# An antibody Fv against ApaG

The target is the protein ApaG from Vibrio atlanticus. Its site combines exposed strands, a loop rich in glycine and glutamine, and a short helix.

Target sequence: MDISTPCIKCQVHSKYIEEQSEPSKNRYVFAYIITIKNLSKTTVQLMSRSWLITDSNGKQLTIEGDGVVGQQPVIEANDEYTYTSGTVIETPVGVMQGHYVMTDHKGIDFITEVDPFRLAIPNILN

Starting Fv: VH: QVQLVQSGAEVKKPGASVKVSCKASGYLFTSYAIHWVRQAPGQGLEWMGYIFTATGKTKYNEKFKGKATMTSDTSASTAYMELSSLRSDDTAVYYCARTEPGTASLLYWGQGTTVTVSS VL: DIVMTQSPSTLSASVGDRVTITCKASQSIIQLIAWYQQKPGKAPKLLISDFNTLQSGVPSRFSGSGSGTEFTLTISSLQPDDFATYFCQQHYDDISTFGQGTKLEIK

Backbone model:
Amino acid sequence: MDISTPCIKCQVHSKYIEEQSEPSKNRYVFAYIITIKNLSKTTVQLMSRSWLITDSNGKQLTIEGDGVVGQQPVIEANDEYTYTSGTVIETPVGVMQGHYVMTDHKGIDFITEVDPFRLAIPNILN
Amino acid sequence: QVQLVQSGAEVKKPGASVKVSCKASGYLFTSYAIHWVRQAPGQGLEWMGYIFTATGKTKYNEKFKGKATMTSDTSASTAYMELSSLRSDDTAVYYCARTEPGTASLLYWGQGTTVTVSS
Amino acid sequence: DIVMTQSPSTLSASVGDRVTITCKASQSIIQLIAWYQQKPGKAPKLLISDFNTLQSGVPSRFSGSGSGTEFTLTISSLQPDDFATYFCQQHYDDISTFGQGTKLEIK
Repeated sequence: MDISTPCIKCQVHSKYIEEQSEPSKNRYVFAYIITIKNLSKTTVQLMSRSWLITDSNGKQLTIEGDGVVGQQPVIEANDEYTYTSGTVIETPVGVMQGHYVMTDHKGIDFITEVDPFRLAIPNILN
Repeated sequence: QVQLVQSGAEVKKPGASVKVSCKASGYLFTSYAIHWVRQAPGQGLEWMGYIFTATGKTKYNEKFKGKATMTSDTSASTAYMELSSLRSDDTAVYYCARTEPGTASLLYWGQGTTVTVSS
Repeated sequence: DIVMTQSPSTLSASVGDRVTITCKASQSIIQLIAWYQQKPGKAPKLLISDFNTLQSGVPSRFSGSGSGTEFTLTISSLQPDDFATYFCQQHYDDISTFGQGTKLEIK
């Protein structure tokens, strides 16, 4: 029997929060808004998250936990779920990546990867 | 239309236990954690922990580990919080609460359950 | 645990006054703070989520702001209905914590 992973797409929008940041103390605050789209024909549920955050100095922070924002959302076929969270890094640029553990309509766990995305202050020039 | 309805007030002796219920309606019960918050008479709010109702996994404020036990019954859409070995300083109002969608802010609250521990 | 230090503990004010209530976090909580109003015998009511987002039905005289680890709830012109106890709550960490509360009393 051939088992396929449900098609889930994650869209991320990050934003530098200048008014909460303090560059003179190496504190750079970012919010990120994540939209999780269920492109499959069946219901899925988000169970847990795992994040790796890497700053420009190569310092890494791992965040793992059940659910997101105190929820394990059930996402119906062709529907989506949006939430906001945030993080603090010690450099003006960093990268965030990770995955969700989800369950399909049969109760079988699967992984949804989140492509790496930048956390960067505005107007970063090379 | 989201509602959290808690069980009625309880009067207990020291050393007893009590189990407070929180019946949810108007949403998919397994999509959200149920949080528990304590308020002693004339005091502030104290977050006790939450239970993810889909899995039964819990997170406790360390202060309440060993005192509180959170469970749920998905077939009844009901969360429970049990307090063991009651002392007079466990006298408080106990609230259940649920977050708003997409944030961890507590938007929906039960009416509260008063637990009184007296000799 | 992230400690939320709320001040003042009691505030006396008159109708029409502008008041501010402050919470200081022991470490960064980003924008992940909520503000609640509680009247005697009632459950808390969520006023503001995620730093400065007003809940539906909350009057626009309520606002949230902050800088660094210090966050402020402001009521621009007090009304009789605003005399209550106010709490902040951080929800950045898996272990959530409330401030101690501010009782807003009529002068």

The structures are modeled and the outcomes computed, not measured, so every binding effect is a prediction. HC and LC mark the binder's heavy and light chains, each numbered sequentially.

At the start, the heavy chain surrounds the target stretch from D66 to V74, with CDR-H3 hydrogen bonding to target Q71 and T84. The light chain reaches target I17, Q20, V29, R49, G86 and T87. Each step modifies the best design so far, called the working design.

## CDR-H2 and CDR-H1 along the target loop

Following HC T55S, predicted binding is enhanced. Threonine and serine both only graze target M47 and Q72 from CDR-H2, so the contacts do not explain the benefit of losing a methyl group. HC S55 enters the working design.

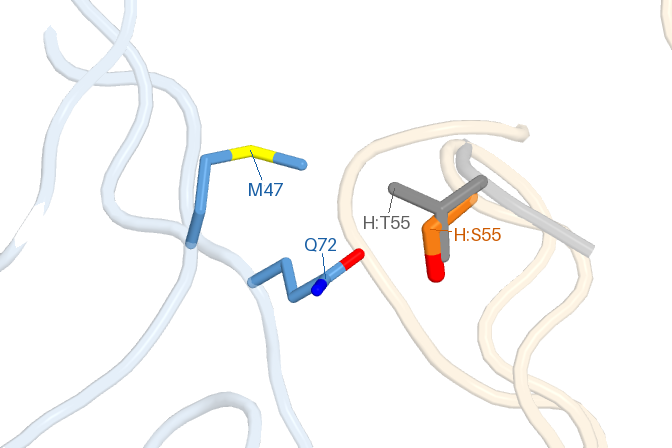
HC T55S near target M47 and Q72, with the old side chain gray, the new one orange and target residues blue. Throughout, dashed lines are the polar contacts of just the one model drawn; the text counts only contacts that most of the models share.

Our model suggests that HC L28V/S31Q with LC S28E greatly hinders recognition. No reliable pose emerges. In the working design, HC L28 rests against target V74, HC S31 bonds to the backbone of target Q72 and V74, and LC S28 is peripheral. Glutamine may crowd the serine's close approach, but its effect is not isolated. The set is dropped.

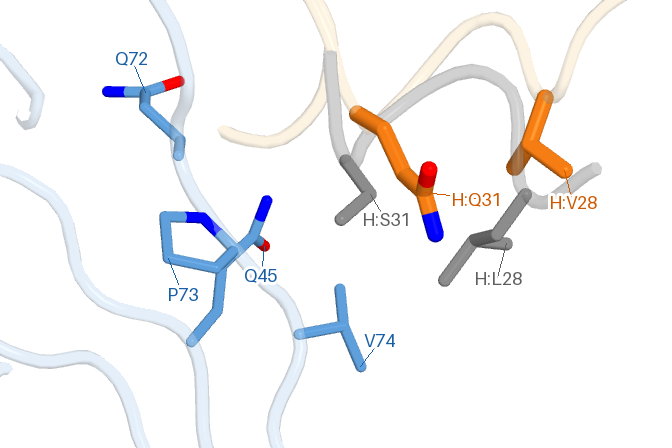
HC L28V/S31Q with target Q45, Q72, P73 and V74.

If HC K57N is introduced, the computed verdict is essentially no change. A hydrogen bond replaces this CDR-H2 residue's salt bridge to target D66, and HC S55 gains a bond to target Q72, while LC D94 loses its salt bridge to target R49. A neutral polar partner appears sufficient for target D66. The working design keeps lysine.

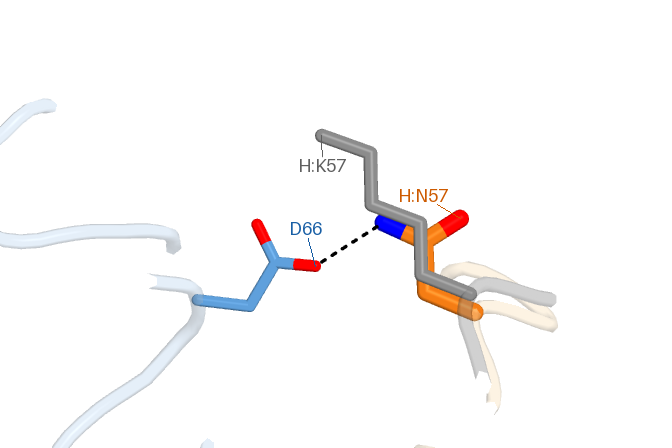
HC K57N beside target D66.

## CDR-H3, the light chain and neighboring loops

Under HC S31V/E100Q/A104D, predicted affinity moves sharply downward, and the complex cannot be placed with confidence. Valine removes the hydroxyl that can bond to the target V74 backbone, and aspartate puts a charge where alanine meets hydrophobic target V69. Either could be costly. HC E100 binds target Q71 through its backbone, which glutamine could in principle preserve. None is kept.

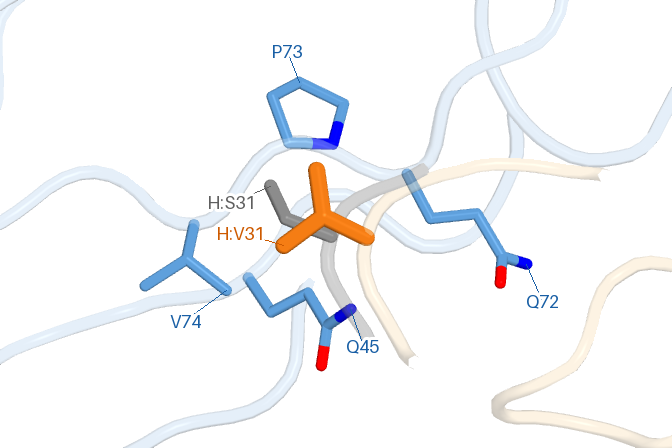
HC S31V with target Q45, Q72, P73 and V74.

Adding LC L32N is expected to make binding weaker. In CDR-L1, leucine lightly brushes target T84 and S85, whereas asparagine brushes only T84. HC G102 loses its backbone bond to target Y81, although LC I30 gains one to target Q20. Leucine may help support the neighboring loops, and it stays.

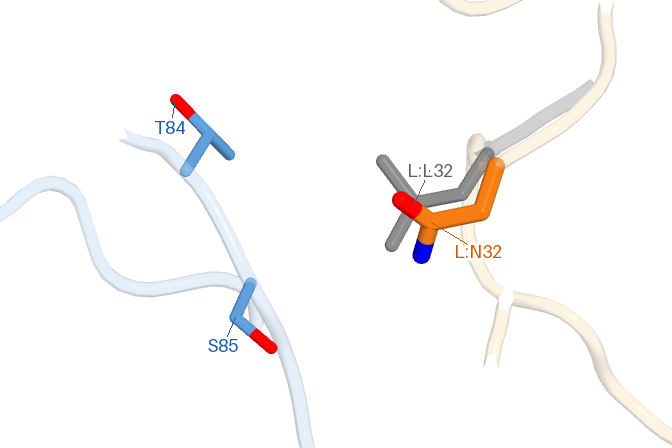
LC L32N near target T84 and S85.

With HC A104V and LC I30F/D94W installed, the Fv is predicted to be a far inferior binder, with no dependable pose. Every side chain grows: at target V69 for HC 104, at the V29, G86 and T87 patch for LC 30, and at R49 for LC 94, where tryptophan cannot form the salt bridge. Crowding is plausible but cannot be assigned to one position. The set is discarded.

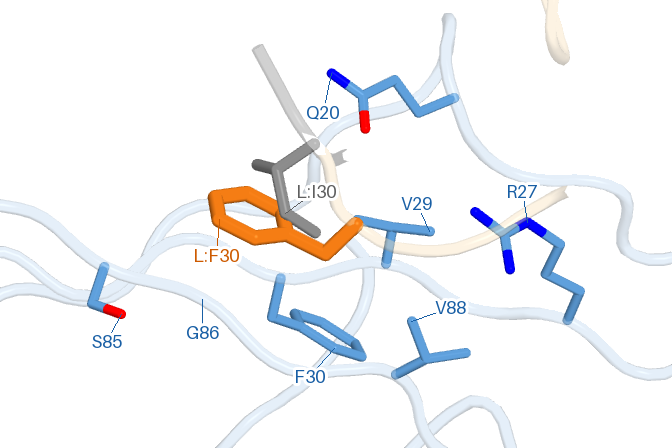
LC I30F with target Q20, R27, V29, F30, S85, G86 and V88.

Following HC K57Y/T103S with LC L32H, modeled binding is greatly reduced and the pose becomes uncertain. Tyrosine removes the charge facing target D66, and histidine replaces the leucine near target T84. HC 103 binds target Q71 through its backbone, so serine need not disturb that bond. The individual effects are unresolved, and the working design stands.

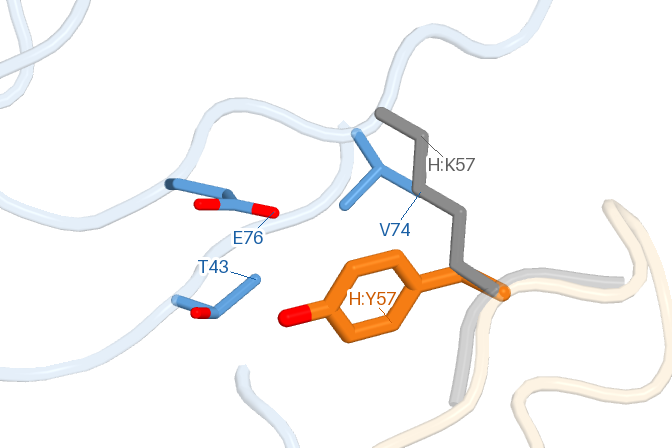
HC K57Y with target T43, V74 and E76, the old binder overlaid on the new pose.

## Around target Q71 and the adjoining strands

Our model suggests that HC F52Q has little effect on recognition. The CDR-H2 ring lies across target D66, G67, G70, Q71 and Q72, while glutamine packs only against Q72. Contacts with target V69 and R49 also lapse, and a new backbone bond from HC S55 to target Q72 may partly compensate. Phenylalanine stays, though its broad footprint seems dispensable here.

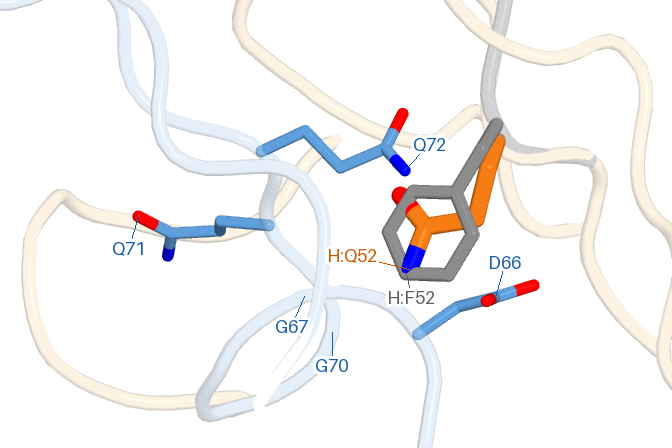
HC F52Q with target D66, G67, G70, Q71 and Q72.

If HC P101K is introduced, the predicted verdict is impairment. The CDR-H3 proline hardly contacts target Q71, whereas lysine forms a salt bridge with target D79. The pose shifts, however, and CDR-H1 trades contacts with target Q45, Q72 and V74 for contacts with E76. The new bridge apparently does not repay that loss, so proline remains.

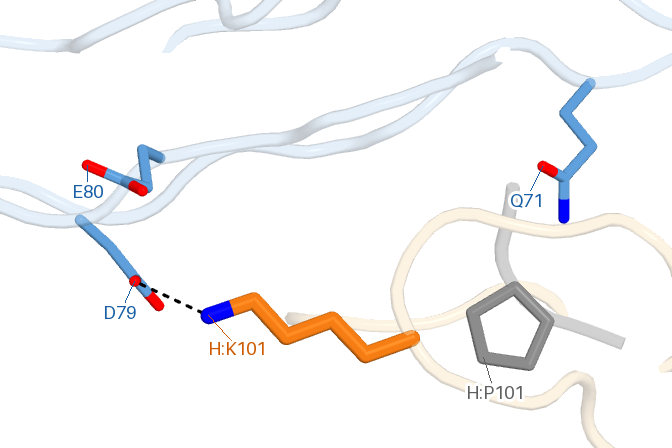
HC P101K with target Q71, D79 and E80.

Under HC T30I/T103S with LC I30V, computed affinity moves strongly upward. HC I30 keeps the backbone bond to target Q45 and adds packing against V74, a natural partner for an aliphatic side chain. HC S103 retains its bond to target Q71, and LC V30 still covers target V29, G86 and T87. Hydrogen bonds also appear from HC S55 to target Q72 and from LC Q31 to target Q20. The added packing is a plausible cause, but the credit belongs to the set, which is carried forward.

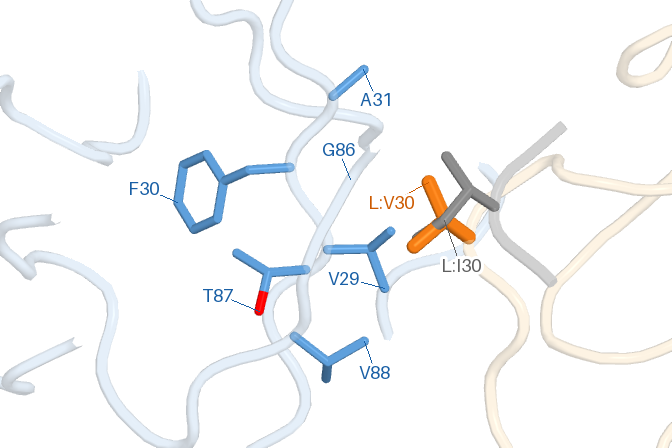
LC I30V with target V29, F30, A31, G86, T87 and V88.

Adding HC P101T/G102R with LC F51R should, by prediction, make binding weaker. The new CDR-H3 residues lie against target Y81 and T82. In CDR-L2, LC R51 turns a marginal contact into a salt bridge with target E19 and a hydrogen bond to Q20. Meanwhile, HC A33 loses its backbone bond to target G70, and packing at target G67 and I17 disappears. These losses may outweigh the gains, and the set is not adopted.

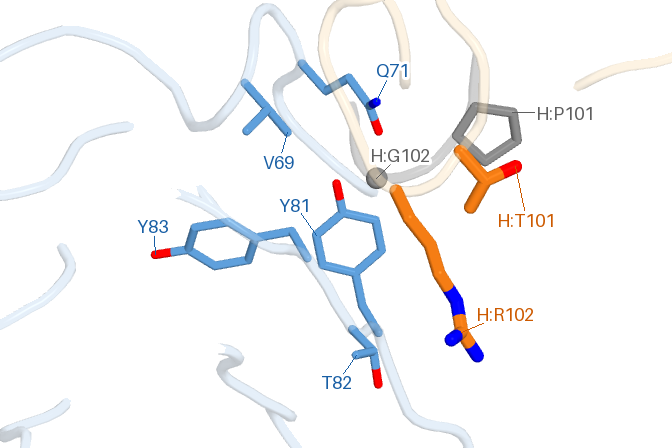
HC P101T/G102R with target V69, Q71, Y81, T82 and Y83.

With HC F52S/K57N and LC V30L installed, the model gives a far inferior binder. HC S52 gives up the ring's packing, while HC N57 still bonds to target D66. LC L30 moves to target Q20, A31 and S85, and CDR-H1 loses contacts with target G70 and V74. Since HC K57N alone is about neutral in an earlier background, suspicion falls on the other substitutions or the combination. All are dropped.

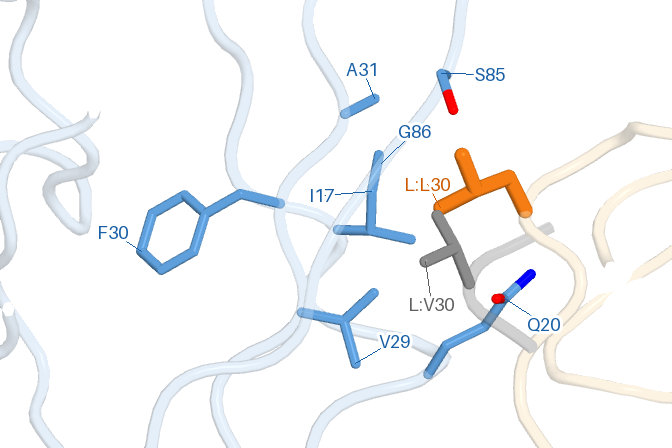
LC V30L with target I17, Q20, V29, F30, A31, S85 and G86.

Following HC S55T/P101E/S103T, predicted binding is essentially unaltered. HC T55 loses the hydrogen bond to target Q72, HC E101 gains packing against target Y81, and HC T103 keeps the backbone bond to target Q71. The effects may be small or may cancel. The working design is unchanged.

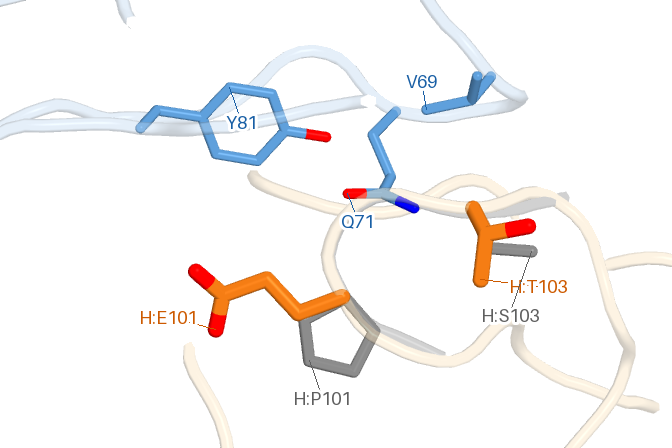
HC P101E/S103T with target V69, Q71 and Y81.

## The loops facing target G70 and Q72

Our model suggests that HC A33G slightly enhances recognition. This CDR-H1 position bonds backbone to backbone with target G70 both before and after, and LC F51 now settles against target Q20. Removing the methyl group may permit a small adjustment in fit. Glycine joins the working design.

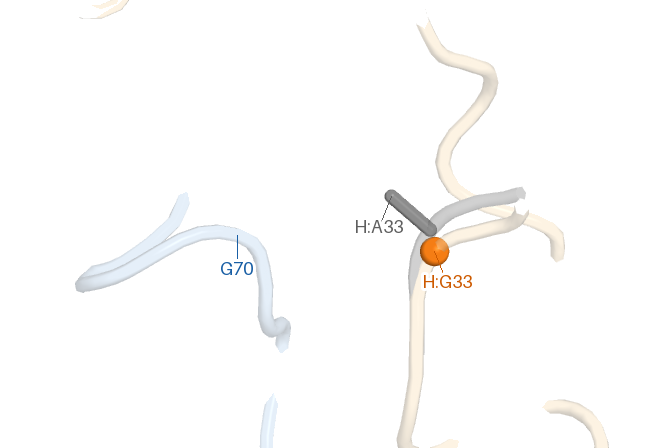
HC A33G beside target G70.

If HC S55T is introduced, the computed verdict is no appreciable change. Either residue hydrogen bonds to target Q72. Packing is gained at target A31, while HC K57 and LC F51 lose theirs at target D66 and Q20. Serine stays, but its earlier advantage seems to depend on the surrounding sequence.

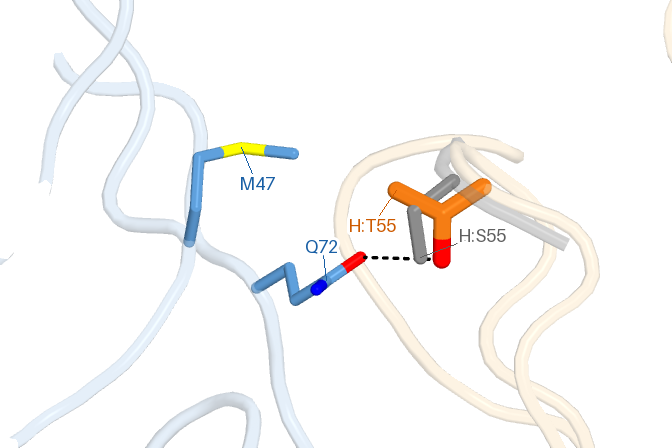
HC S55T near target M47 and Q72.

Under HC F52D, predicted affinity falls steeply, leaving no trustworthy pose. A short, negatively charged side chain replaces the ring that lies over target D66 and the adjacent loop. Because neutral glutamine is tolerated earlier, repulsion from target D66 or the cost of burying a charge is a likelier cause than ring loss alone. The substitution is rejected.

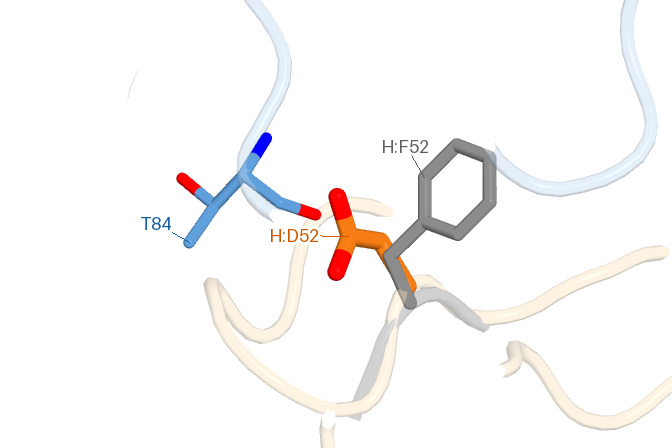
HC F52D with target T84, the old binder overlaid on the new pose.

Adding HC F52L/S103T with LC V30I is expected to make binding weaker. Leucine keeps the ring's contacts except target G67, and the restored HC T103 and LC I30 keep their partners. However, LC Q31, F51 and G66 all lose contacts with target Q20, which may outweigh new bonds to target Q72 and R27. No single substitution is isolated, and the set is left out.

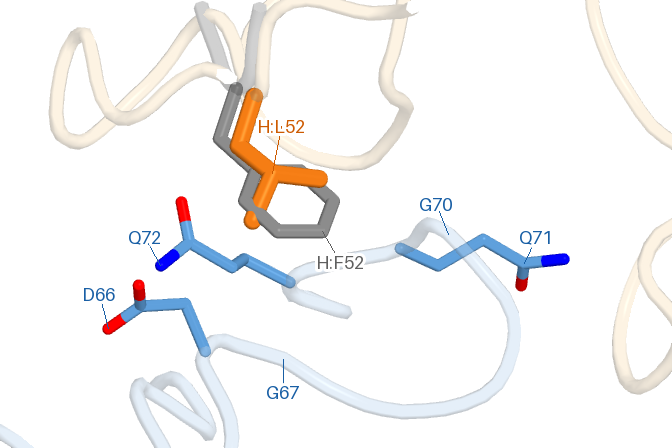
HC F52L with target D66, G67, G70, Q71 and Q72.

## The whole interface

The best design carries HC T30I/A33G/T55S/T103S and LC I30V. It has a confidently modeled interface and is predicted to bind far better than the starting Fv.

Final Fv: VH: QVQLVQSGAEVKKPGASVKVSCKASGYLFISYGIHWVRQAPGQGLEWMGYIFTASGKTKYNEKFKGKATMTSDTSASTAYMELSSLRSDDTAVYYCARTEPGSASLLYWGQGTTVTVSS VL: DIVMTQSPSTLSASVGDRVTITCKASQSIVQLIAWYQQKPGKAPKLLISDFNTLQSGVPSRFSGSGSGTEFTLTISSLQPDDFATYFCQQHYDDISTFGQGTKLEIK

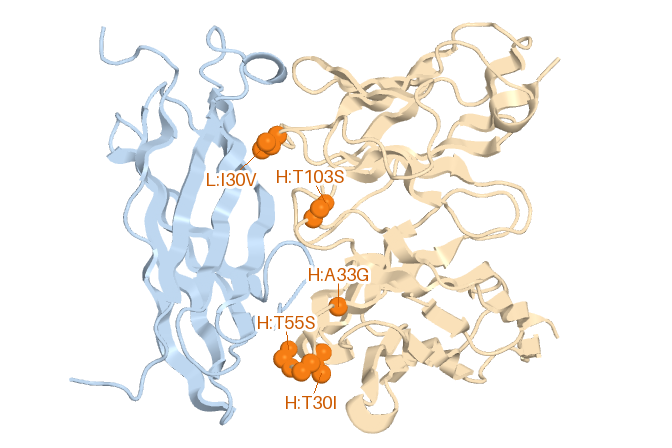
The final complex, with the target pale blue, the binder pale orange and side chains that differ from the start as orange spheres.

The predictions favor a binder that holds the target loop largely through backbone hydrogen bonds, with HC S31 and G33 against target Q72 and G70, and CDR-H3 around target Q71 and alongside T84. The favored design has small residues at HC 31, 33, 102 and 104, and aliphatic ones at HC 28 and 30 against target V74. Serine or threonine suits HC 55, lysine or asparagine suits HC 57 opposite target D66, and HC 52 accepts phenylalanine or glutamine.

On the light chain, the predictions favor leucine at LC 32 and, on evidence from combined substitutions, a compact valine at LC 30 over target V29, G86 and T87, with polar LC Q31 reaching target E19 and Q20.

They disfavor aspartate at HC 52, enlarging several close contacts at once, and new salt bridges that come at the expense of the CDR-H1 backbone bonds.